# Side-chain substitutions in a minibinder against an ABC transporter permease

A phenylalanine projects from a helix of the target, an ABC transporter permease from Lachnospiraceae, and two helices of a 63-residue minibinder meet over its ring. All structures and binding effects described here come from computation, and none is a laboratory measurement.

Target sequence, possibly a single domain of the protein: MILASEEQAERRQIFMKKNFFTNFILCGLSGWCMECFWTGLSSIERKDKTLSCHTSIWMFPIYGLAALISPVSKVIKKRCAFCRGSIYALGIISMEYLTGTLLKKIKACPWDYSKAKLNFKGVIRFDYLPAWFLAGLYFEKLLNRNS

Starting binder: DDDDERERVRRFARAFGRKVEIVALVAGSPEKARRAVRRMRRAARSGSLRELFRAGLESLLDL

Predicted structure:
Amino acid sequence: MILASEEQAERRQIFMKKNFFTNFILCGLSGWCMECFWTGLSSIERKDKTLSCHTSIWMFPIYGLAALISPVSKVIKKRCAFCRGSIYALGIISMEYLTGTLLKKIKACPWDYSKAKLNFKGVIRFDYLPAWFLAGLYFEKLLNRNS
Amino acid sequence: DDDDERERVRRFARAFGRKVEIVALVAGSPEKARRAVRRMRRAARSGSLRELFRAGLESLLDL
């Protein structure tokens, strides 16, 4: 008979196995949650009595694509945080360009950077690279939470 | 006016706590879900925007 603590740990490991589908769902939910947190805090500061949190349904699969960080993190796990974060930032901006371009074709892109000084086709802001650096490391931590 | 802010903080803390609870449960950690609910409930009782920000950030990082 397997000891209860060992069986429980094994079941948790099976659930936490890093298949892409599970990671996609987790990243999508976490990104949605983070966006709601940020917009909700802004609503409180503006004294908005509705306390609305705004996000696009399209942001869920976009955040879910952050699950691609999991296999990349395994390849570069010995690199320092600066190197890993930089690689993630480049990946995120590439995915932002791809998804933004596609969503703009169907008039569904939830963001528009065309008024920013350091934008590219209104889809990418290069001055956001530090933020993408931190986001990449956050998703790395989230995806490797059981490792 | 301060009472209005406290009520907005309370309402948001409860709503956000439910969202983070769901995400933690999907991640397979009932314990993280309980911690998130406790943090957000404490922040709601405080009525402080600063405590709300701290509790929410801690809950997101705990995922």
């Amino acid at each position: 008979m397997i000891l209860a603590s060992e069986e429980q740990a094994e079941r948790r490991q099976i659930f936490m196995k890093k298949n892409f589908f599970t990671n996609f769902i987790l990243c999508g939910l976490s990104g949605w949650c983070m966006e709601c947190f940020w917009t909700g805090l802004s609503s409180i500061e503006r004294k908005d009595k509705t306390l609305s949190c705004h996000t696009s349904i399209w942001m869920f699969p976009i955040y879910g694509l952050a699950a691609l960080i999991s296999p990349v993190s395994k390849v570069i796990k010995k690199r320092c945080a600066f190197c890993r974060g930089s690689i993630y930032a480049l990946g995120i901006i590439s995915m932002e360009y791809l998804t933004g371009t596609l969503l703009k074709k169907i008039k569904a892109c939830p963001w528009d950077y065309s008024k920013a000084k350091l934008n590219f086709k209104g889809v990418i802001r290069f001055d956001y690279l530090p933020a993408w650096f931190l986001a990449g490391l956050y998703f790395e931590k989230l995806l490797n939470r059981n490792s | 006016d301060d009472d209005d802010e406290r009520e907005r903080v309370r309402r948001f803390a409860r709503a956000f706590g439910r969202k983070v609870e769901i995400v933690a449960l999907v991640a397979g950690s009932p314990e993280k879900a309980r911690r998130a609910v406790r943090r957000m409930r404490r922040a709601a009782r405080s009525g402080s925007l600063r405590e709300l920000f701290r509790a929410g950030l801690e809950s997101l990082l705990d995922l």

That phenylalanine is the target's F37, part of a largely nonpolar surface that includes L29, C33, L41 and I44. The binder approaches with its first and third helices. Each design below is made from the running best and compared with it, beginning with the starting binder.

## Design 1: F12I

The binder's F12, in the first helix, rests against the target's F37, G40 and I44. Against the target, F12I makes for a worse predicted binder.

Isoleucine keeps G40 and I44 but loses F37. Elsewhere, the binder's R11 loses a hydrogen bond to the backbone of target K49, and its L61 leaves target Y138. A shorter, branched side chain probably cannot cover the same surface as a flat ring.

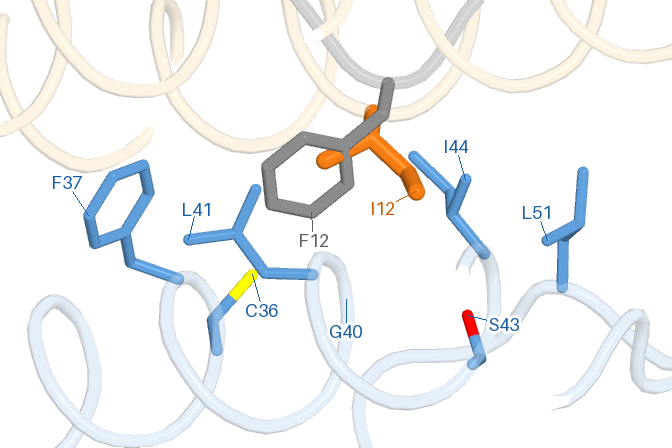
F12I beside target F37, G40 and I44, with the old side chain gray, the new one orange and target residues blue. Dashes in these pictures mark polar contacts in a single prediction; a bond that most other predictions lack is treated as absent in the text.

## Design 2: F16L

One helical turn along, the binder's F16 lies on the target's C33 and F37. The F16L variant's predicted affinity for the target falls sharply.

The variant has no reliable placement on the target. Since leucine is also hydrophobic, the size and shape of the ring probably matter here.

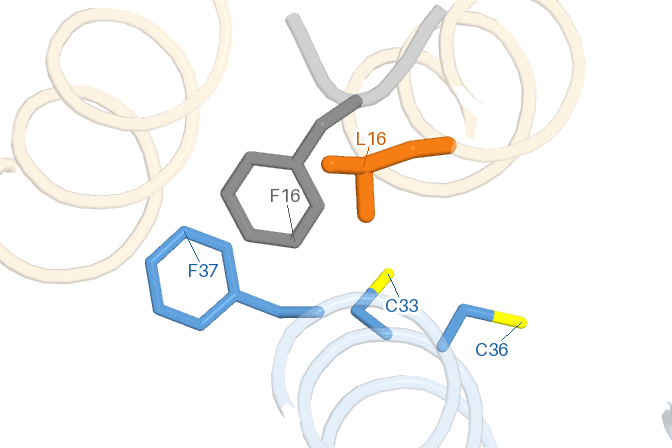
F16L with target C33, C36 and F37.

## Design 3: F12Y

This substitution adds a hydroxyl to the binder ring that contacts target F37, G40 and I44. If we introduce F12Y, we can expect looser binding.

The binding arrangement becomes uncertain. A hydroxyl needs both room and a hydrogen-bonding partner, and this patch may not supply them. The binder keeps F12.

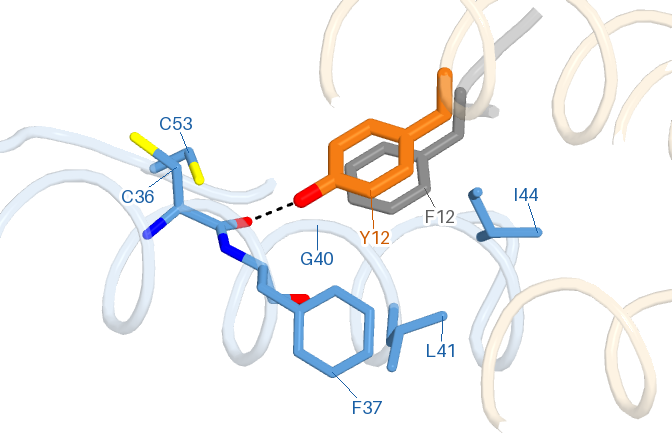
F12Y with target F37, G40 and I44.

## Design 4: D1N

The binder's first residue, D1, forms a salt bridge with the target's K47. Carrying D1N, the binder is predicted to attach about as firmly as before.

Neutral asparagine only grazes K47. An exposed charge pair at a flexible chain end is probably worth little, because water competes for both partners. With no gain, the substitution is set aside.

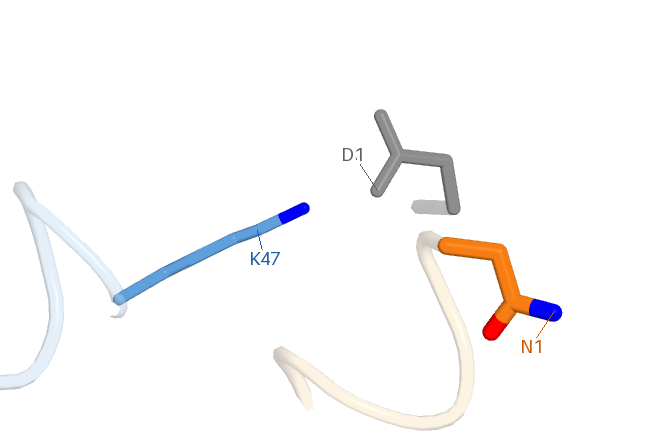
D1N with target K47.

## Design 5: V26W

Toward the far end of the first helix, the binder's V26 contacts only the target's L29. Binding to the target after V26W is predicted to improve.

Tryptophan retains L29, spreads across target F21, T22, I25 and L26, and forms a hydrogen bond to the backbone of T22. Its broad ring system, which carries an NH donor, appears to suit a nonpolar patch beyond valine's reach. This design becomes the running best.

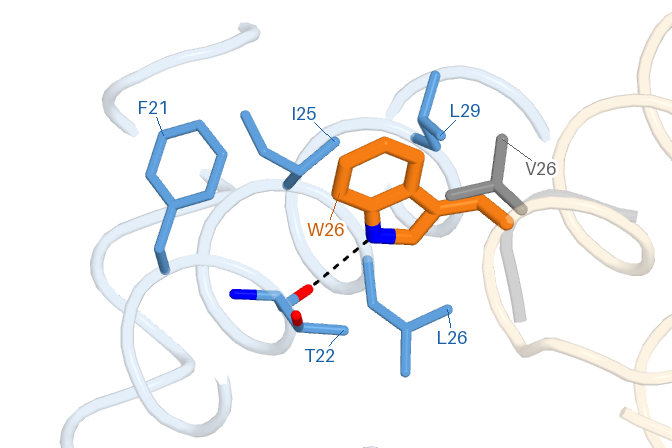
V26W with target F21, T22, I25, L26 and L29.

## Design 6: K19M, G56L and L57I

The binder's K19, in the first helix, lies along target W32 and C36, while G56 and L57, in the third, only brush target F37. The predicted effect of K19M, G56L and L57I together is much weaker binding.

No convincing bound arrangement emerges. Leucine in place of glycine could crowd the helices, or lysine could suit its position better than methionine, but the effects cannot be separated. None of the three is kept.

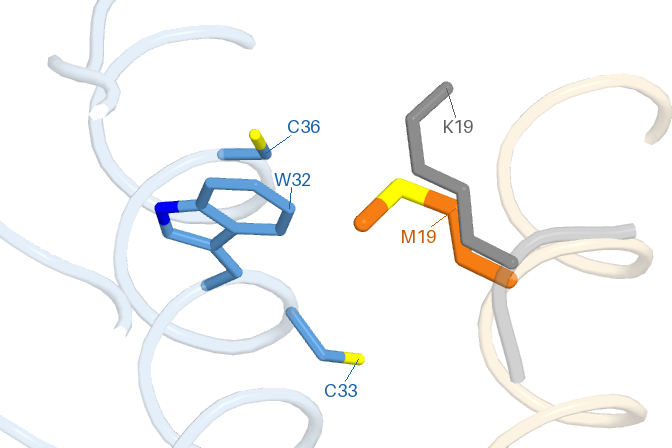
K19M with target W32, C33 and C36.

## Design 7: V23K

The binder's V23, midway between K19 and W26 along the first helix, sits against the target's L29. Against the target, V23K makes for a far worse predicted binder.

The variant cannot be placed with confidence. A plausible reason is that lysine brings a charge into nonpolar surroundings, where it would shed water without finding a counter-charge.

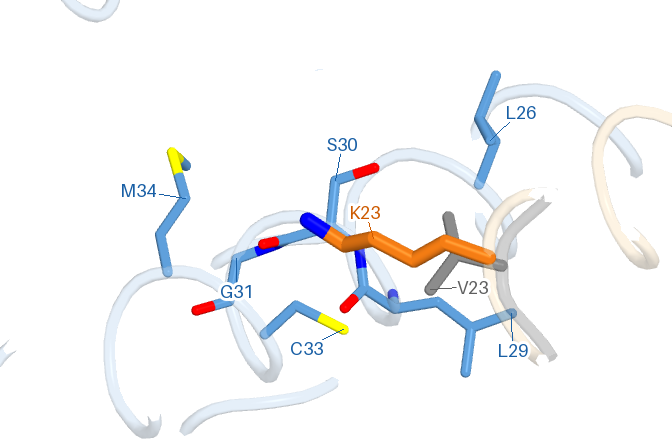
V23K laid onto the earlier design's pose, with target L26, L29, S30, C33 and M34.

## Design 8: W26V, G56A and S59T

The binder's W26 covers the target patch from F21 to L29. In the third helix, G56 skims target F37 and S59 has no consistent partner. With W26V, G56A and S59T, predicted affinity for the target decreases.

Valine reaches only target L26 and L29, and the hydrogen bond to T22 disappears. Threonine finds no lasting contact. The new alanine meets target F37, and binder F53 gains target G40 and I44, but binder F12 and F16 both lose F37, and F12 also loses I44. Design 5 suggests that removing tryptophan accounts for some of the decline, leaving the other substitutions' effects unresolved. The running best stands.

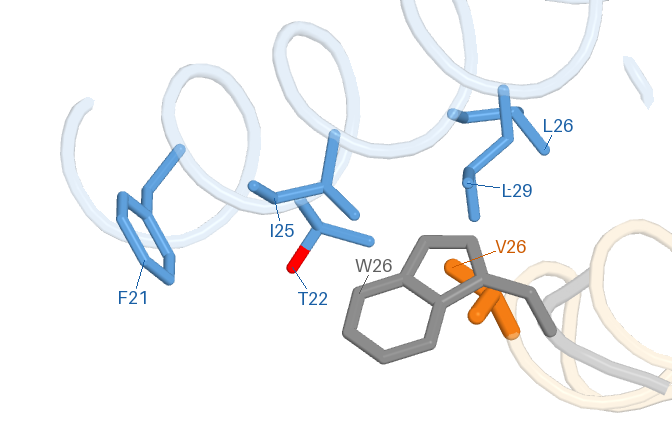
W26V with target F21, T22, I25, L26 and L29.

## Design 9: L60R

In the third helix, the binder's L60 nestles against target M34 and F37, and its backbone forms a hydrogen bond to target Y138. If we introduce L60R, the prediction is much looser binding.

No dependable model of the complex results. Arginine could in principle make the same backbone bond, so the likelier difficulty is fitting a long, charged side chain among hydrophobic neighbors.

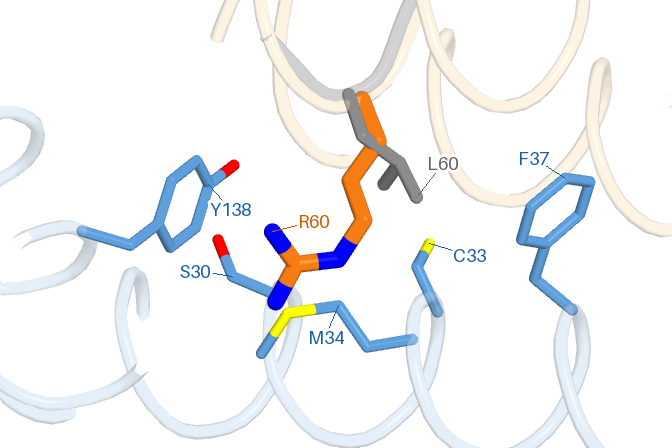
L60R laid onto the earlier design's pose, with target M34, F37 and Y138.

## Design 10: L63S

The binder's last residue, L63, makes only glancing contact with target S30, Y138, L142 and R145. Carrying L63S, the binder is expected to attach less firmly.

Serine lightly touches target Y138, K141 and L142, and the backbone of binder L61 loses its hydrogen bond to K141. Even a loosely seated hydrophobic side chain may help to hold this end in place, so leucine stays.

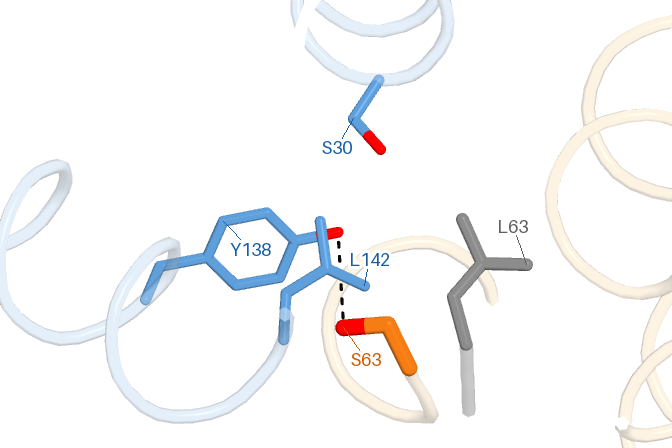
L63S with target S30, Y138 and L142.

## Design 11: F16Y, V20Q and L60V

The binder's F16 contacts target C33 and F37, V20 just reaches C33, and L60 lies on M34 and F37 with its backbone bonded to Y138. After F16Y, V20Q and L60V, predicted binding to the target is greatly reduced.

The complex has no trustworthy geometry. Two substitutions add polar groups to a nonpolar face and the third shortens a leucine. Any of them could contribute, and all are discarded.

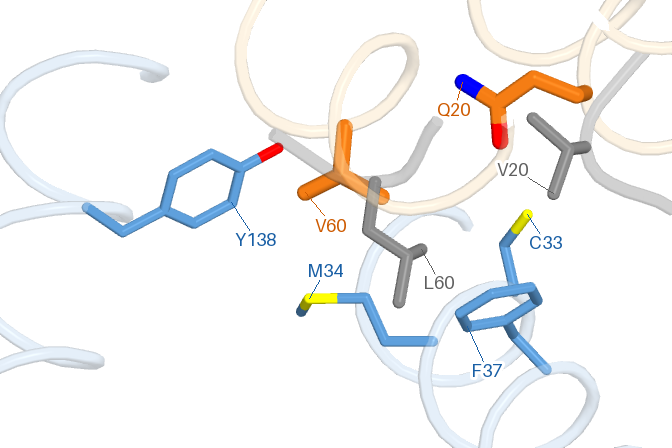
L60V and V20Q with target C33, M34, F37 and Y138.

## Design 12: V23L

The binder's V23, which contacts target L29, now becomes leucine. The predicted effect of V23L is stronger binding.

Leucine holds L29 and extends to target S30 and C33. Elsewhere, binder R8 gains a hydrogen bond to the backbone of target I44 and binder L63 settles on target L142, while binder L60 loses target M34. Read alongside V23K, this suggests room for a longer side chain provided it is nonpolar. Leucine also favors helices more than valine does. V23L joins V26W in the running best.

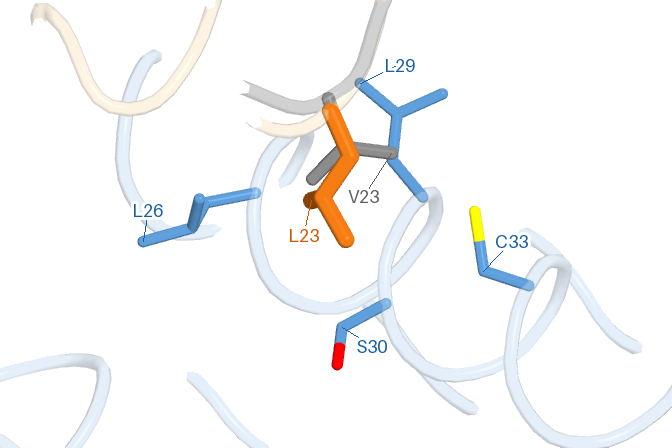
V23L with target L26, L29, S30 and C33.

## Design 13: L63M

The binder's terminal L63 now rests on the target's L142. Against the target, L63M makes for an essentially unchanged binder in the prediction.

Methionine keeps that contact. Given the decline with serine, this position appears to need some hydrophobic bulk without demanding an exact shape. The running best retains leucine.

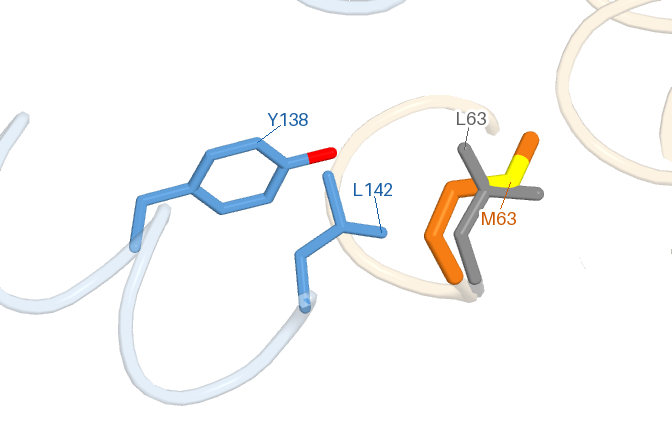
L63M with target Y138 and L142.

## Design 14: F53Y

From the third helix, the binder's F53 presses on target F37 and L41. The F53Y variant's computed affinity for the target decreases.

Tyrosine keeps both partners, but in the first helix binder V9 loses target I44 and binder A27 loses target R145. The local contacts do not explain the decline, although accommodating the hydroxyl may shift the binder. The substitution is dropped.

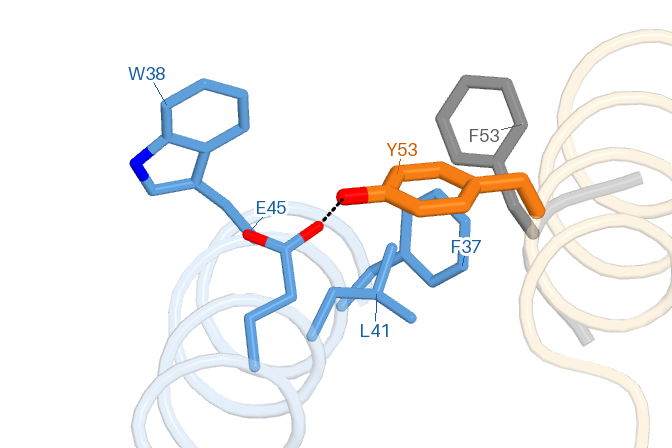
F53Y with target F37, W38, L41 and E45.

## Design 15: F12E

In the running best, the binder's F12 touches target F37, G40, I44 and C53. If we introduce F12E, we should expect far looser binding.

The variant has no well-defined position on the target. Glutamate both removes the ring and puts a charge against nonpolar surface, which may explain why it fares worse than isoleucine or tyrosine did here.

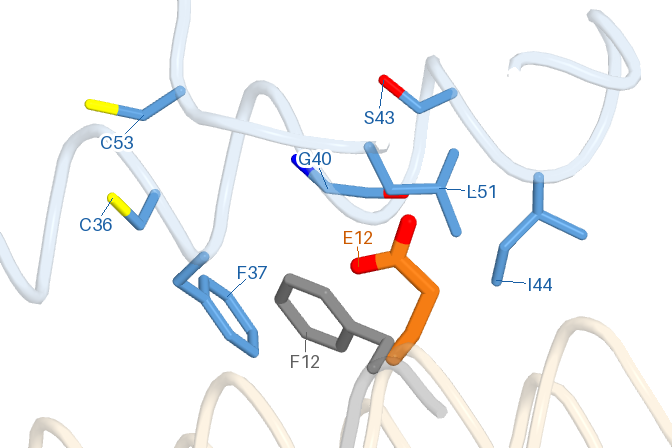
F12E with target F37, G40, I44 and C53.

## Design 16: R18E

The binder's R18, in the first helix, has no persistent contact with the target. Carrying R18E, the binder is predicted to attach much less firmly.

Glutamate finds no lasting partner either, so interface contacts leave the result unexplained. Reversing the charge might disturb the binder's own fold or its overall electrostatics. Arginine is retained.

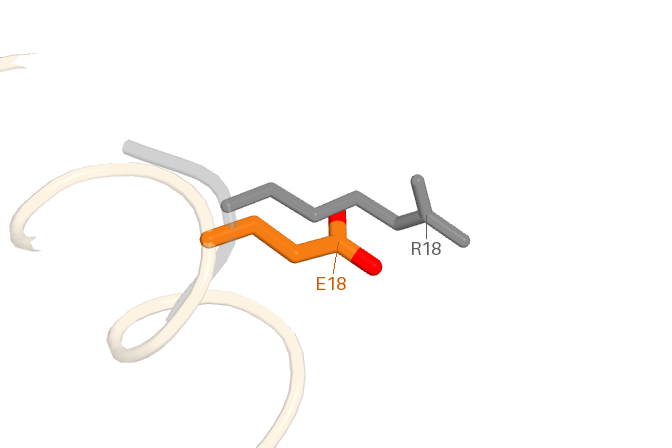
R18E, with no target residue close enough to be drawn.

## Design 17: R8S, I22L and L52F

The binder's R8 lies against target K47 and L51 and forms a hydrogen bond to the backbone of I44. Binder I22 contacts target L29, and binder L52, in the third helix, contacts target L41. Binding to the target after R8S, I22L and L52F is predicted to improve.

The new phenylalanine spans target F37, G40, L41 and I44, whereas serine only grazes I44 and the new leucine only grazes L29. Binder D4 gains packing and a salt bridge with target K49, and binder E5 meets target I44. Meanwhile binder R11 leaves target L51, and F12 gives up F37 and I44.

The new ring may be taking over surface from F12, helped by the space that a glycine leaves at G40. No variant isolates it, however, so the gain belongs to the set. All three substitutions enter the running best.

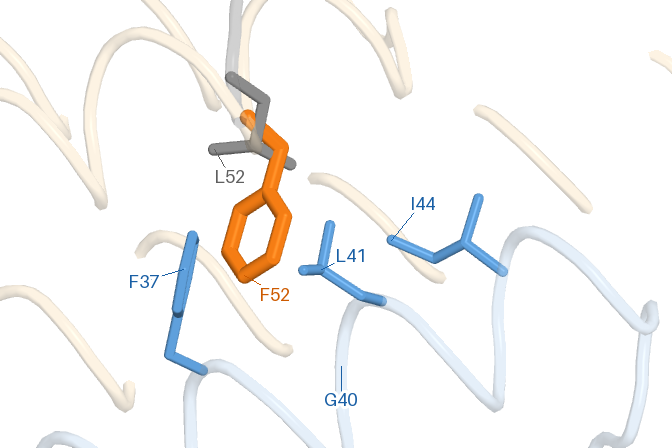
L52F with target F37, G40, L41 and I44.

## Design 18: A15Q

The binder's A15, in the first helix, touches C53 in a target loop. The predicted effect of A15Q is that binding gets neither stronger nor weaker.

Glutamine keeps the contact and adds a hydrogen bond to the backbone of C53, while binder L63 regains target L142. The new bond may do little more than replace one with water. Alanine stays.

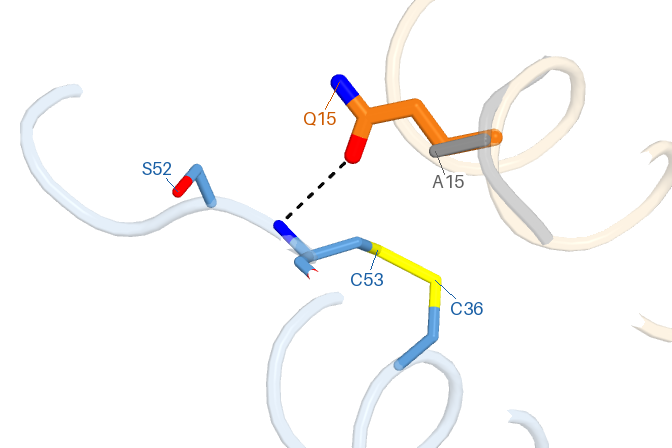
A15Q with target C36, S52 and C53.

## The final design

The overall best is design 17, which carries R8S, I22L, V23L, V26W and L52F. Its interface is modelled with confidence, and its predicted binding is far better than that of the starting binder.

Final binder: DDDDERESVRRFARAFGRKVELLALWAGSPEKARRAVRRMRRAARSGSLREFFRAGLESLLDL

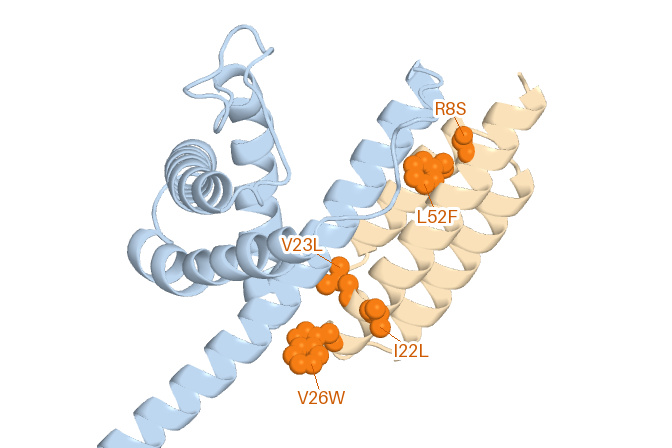
The whole final complex, with the target pale blue, the binder pale orange and the side chains that differ from the start shown as orange spheres.

## What this target wants from a binder

The predictions favor a continuous hydrophobic face centered on the target's F37. In the final design, the binder's F16, F52, F53 and L60 surround that ring, while its F12 lies on target T39, G40, S43, S52 and C53. Phenylalanine is preferred to every alternative tried at binder positions 12, 16 and 53, and leucine to arginine at 60. Phenylalanine at 52 is supported only in combination with R8S and I22L.

Near the target's L29, the predictions favor more nonpolar bulk than valine offers: leucine at binder position 23, and tryptophan at 26 to reach target F21, T22 and I25. At binder position 63, either leucine or methionine serves.

The substitutions to avoid are charges at binder positions 12, 23 and 60, tyrosine at 12 or 53, smaller side chains at 12, 16, 26 and 63, and glutamate at 18, despite its lack of target contact. The peripheral salt bridge at position 1 and the added hydrogen bond at 15 make little difference to predicted binding, which appears to depend chiefly on well-fitted nonpolar side chains.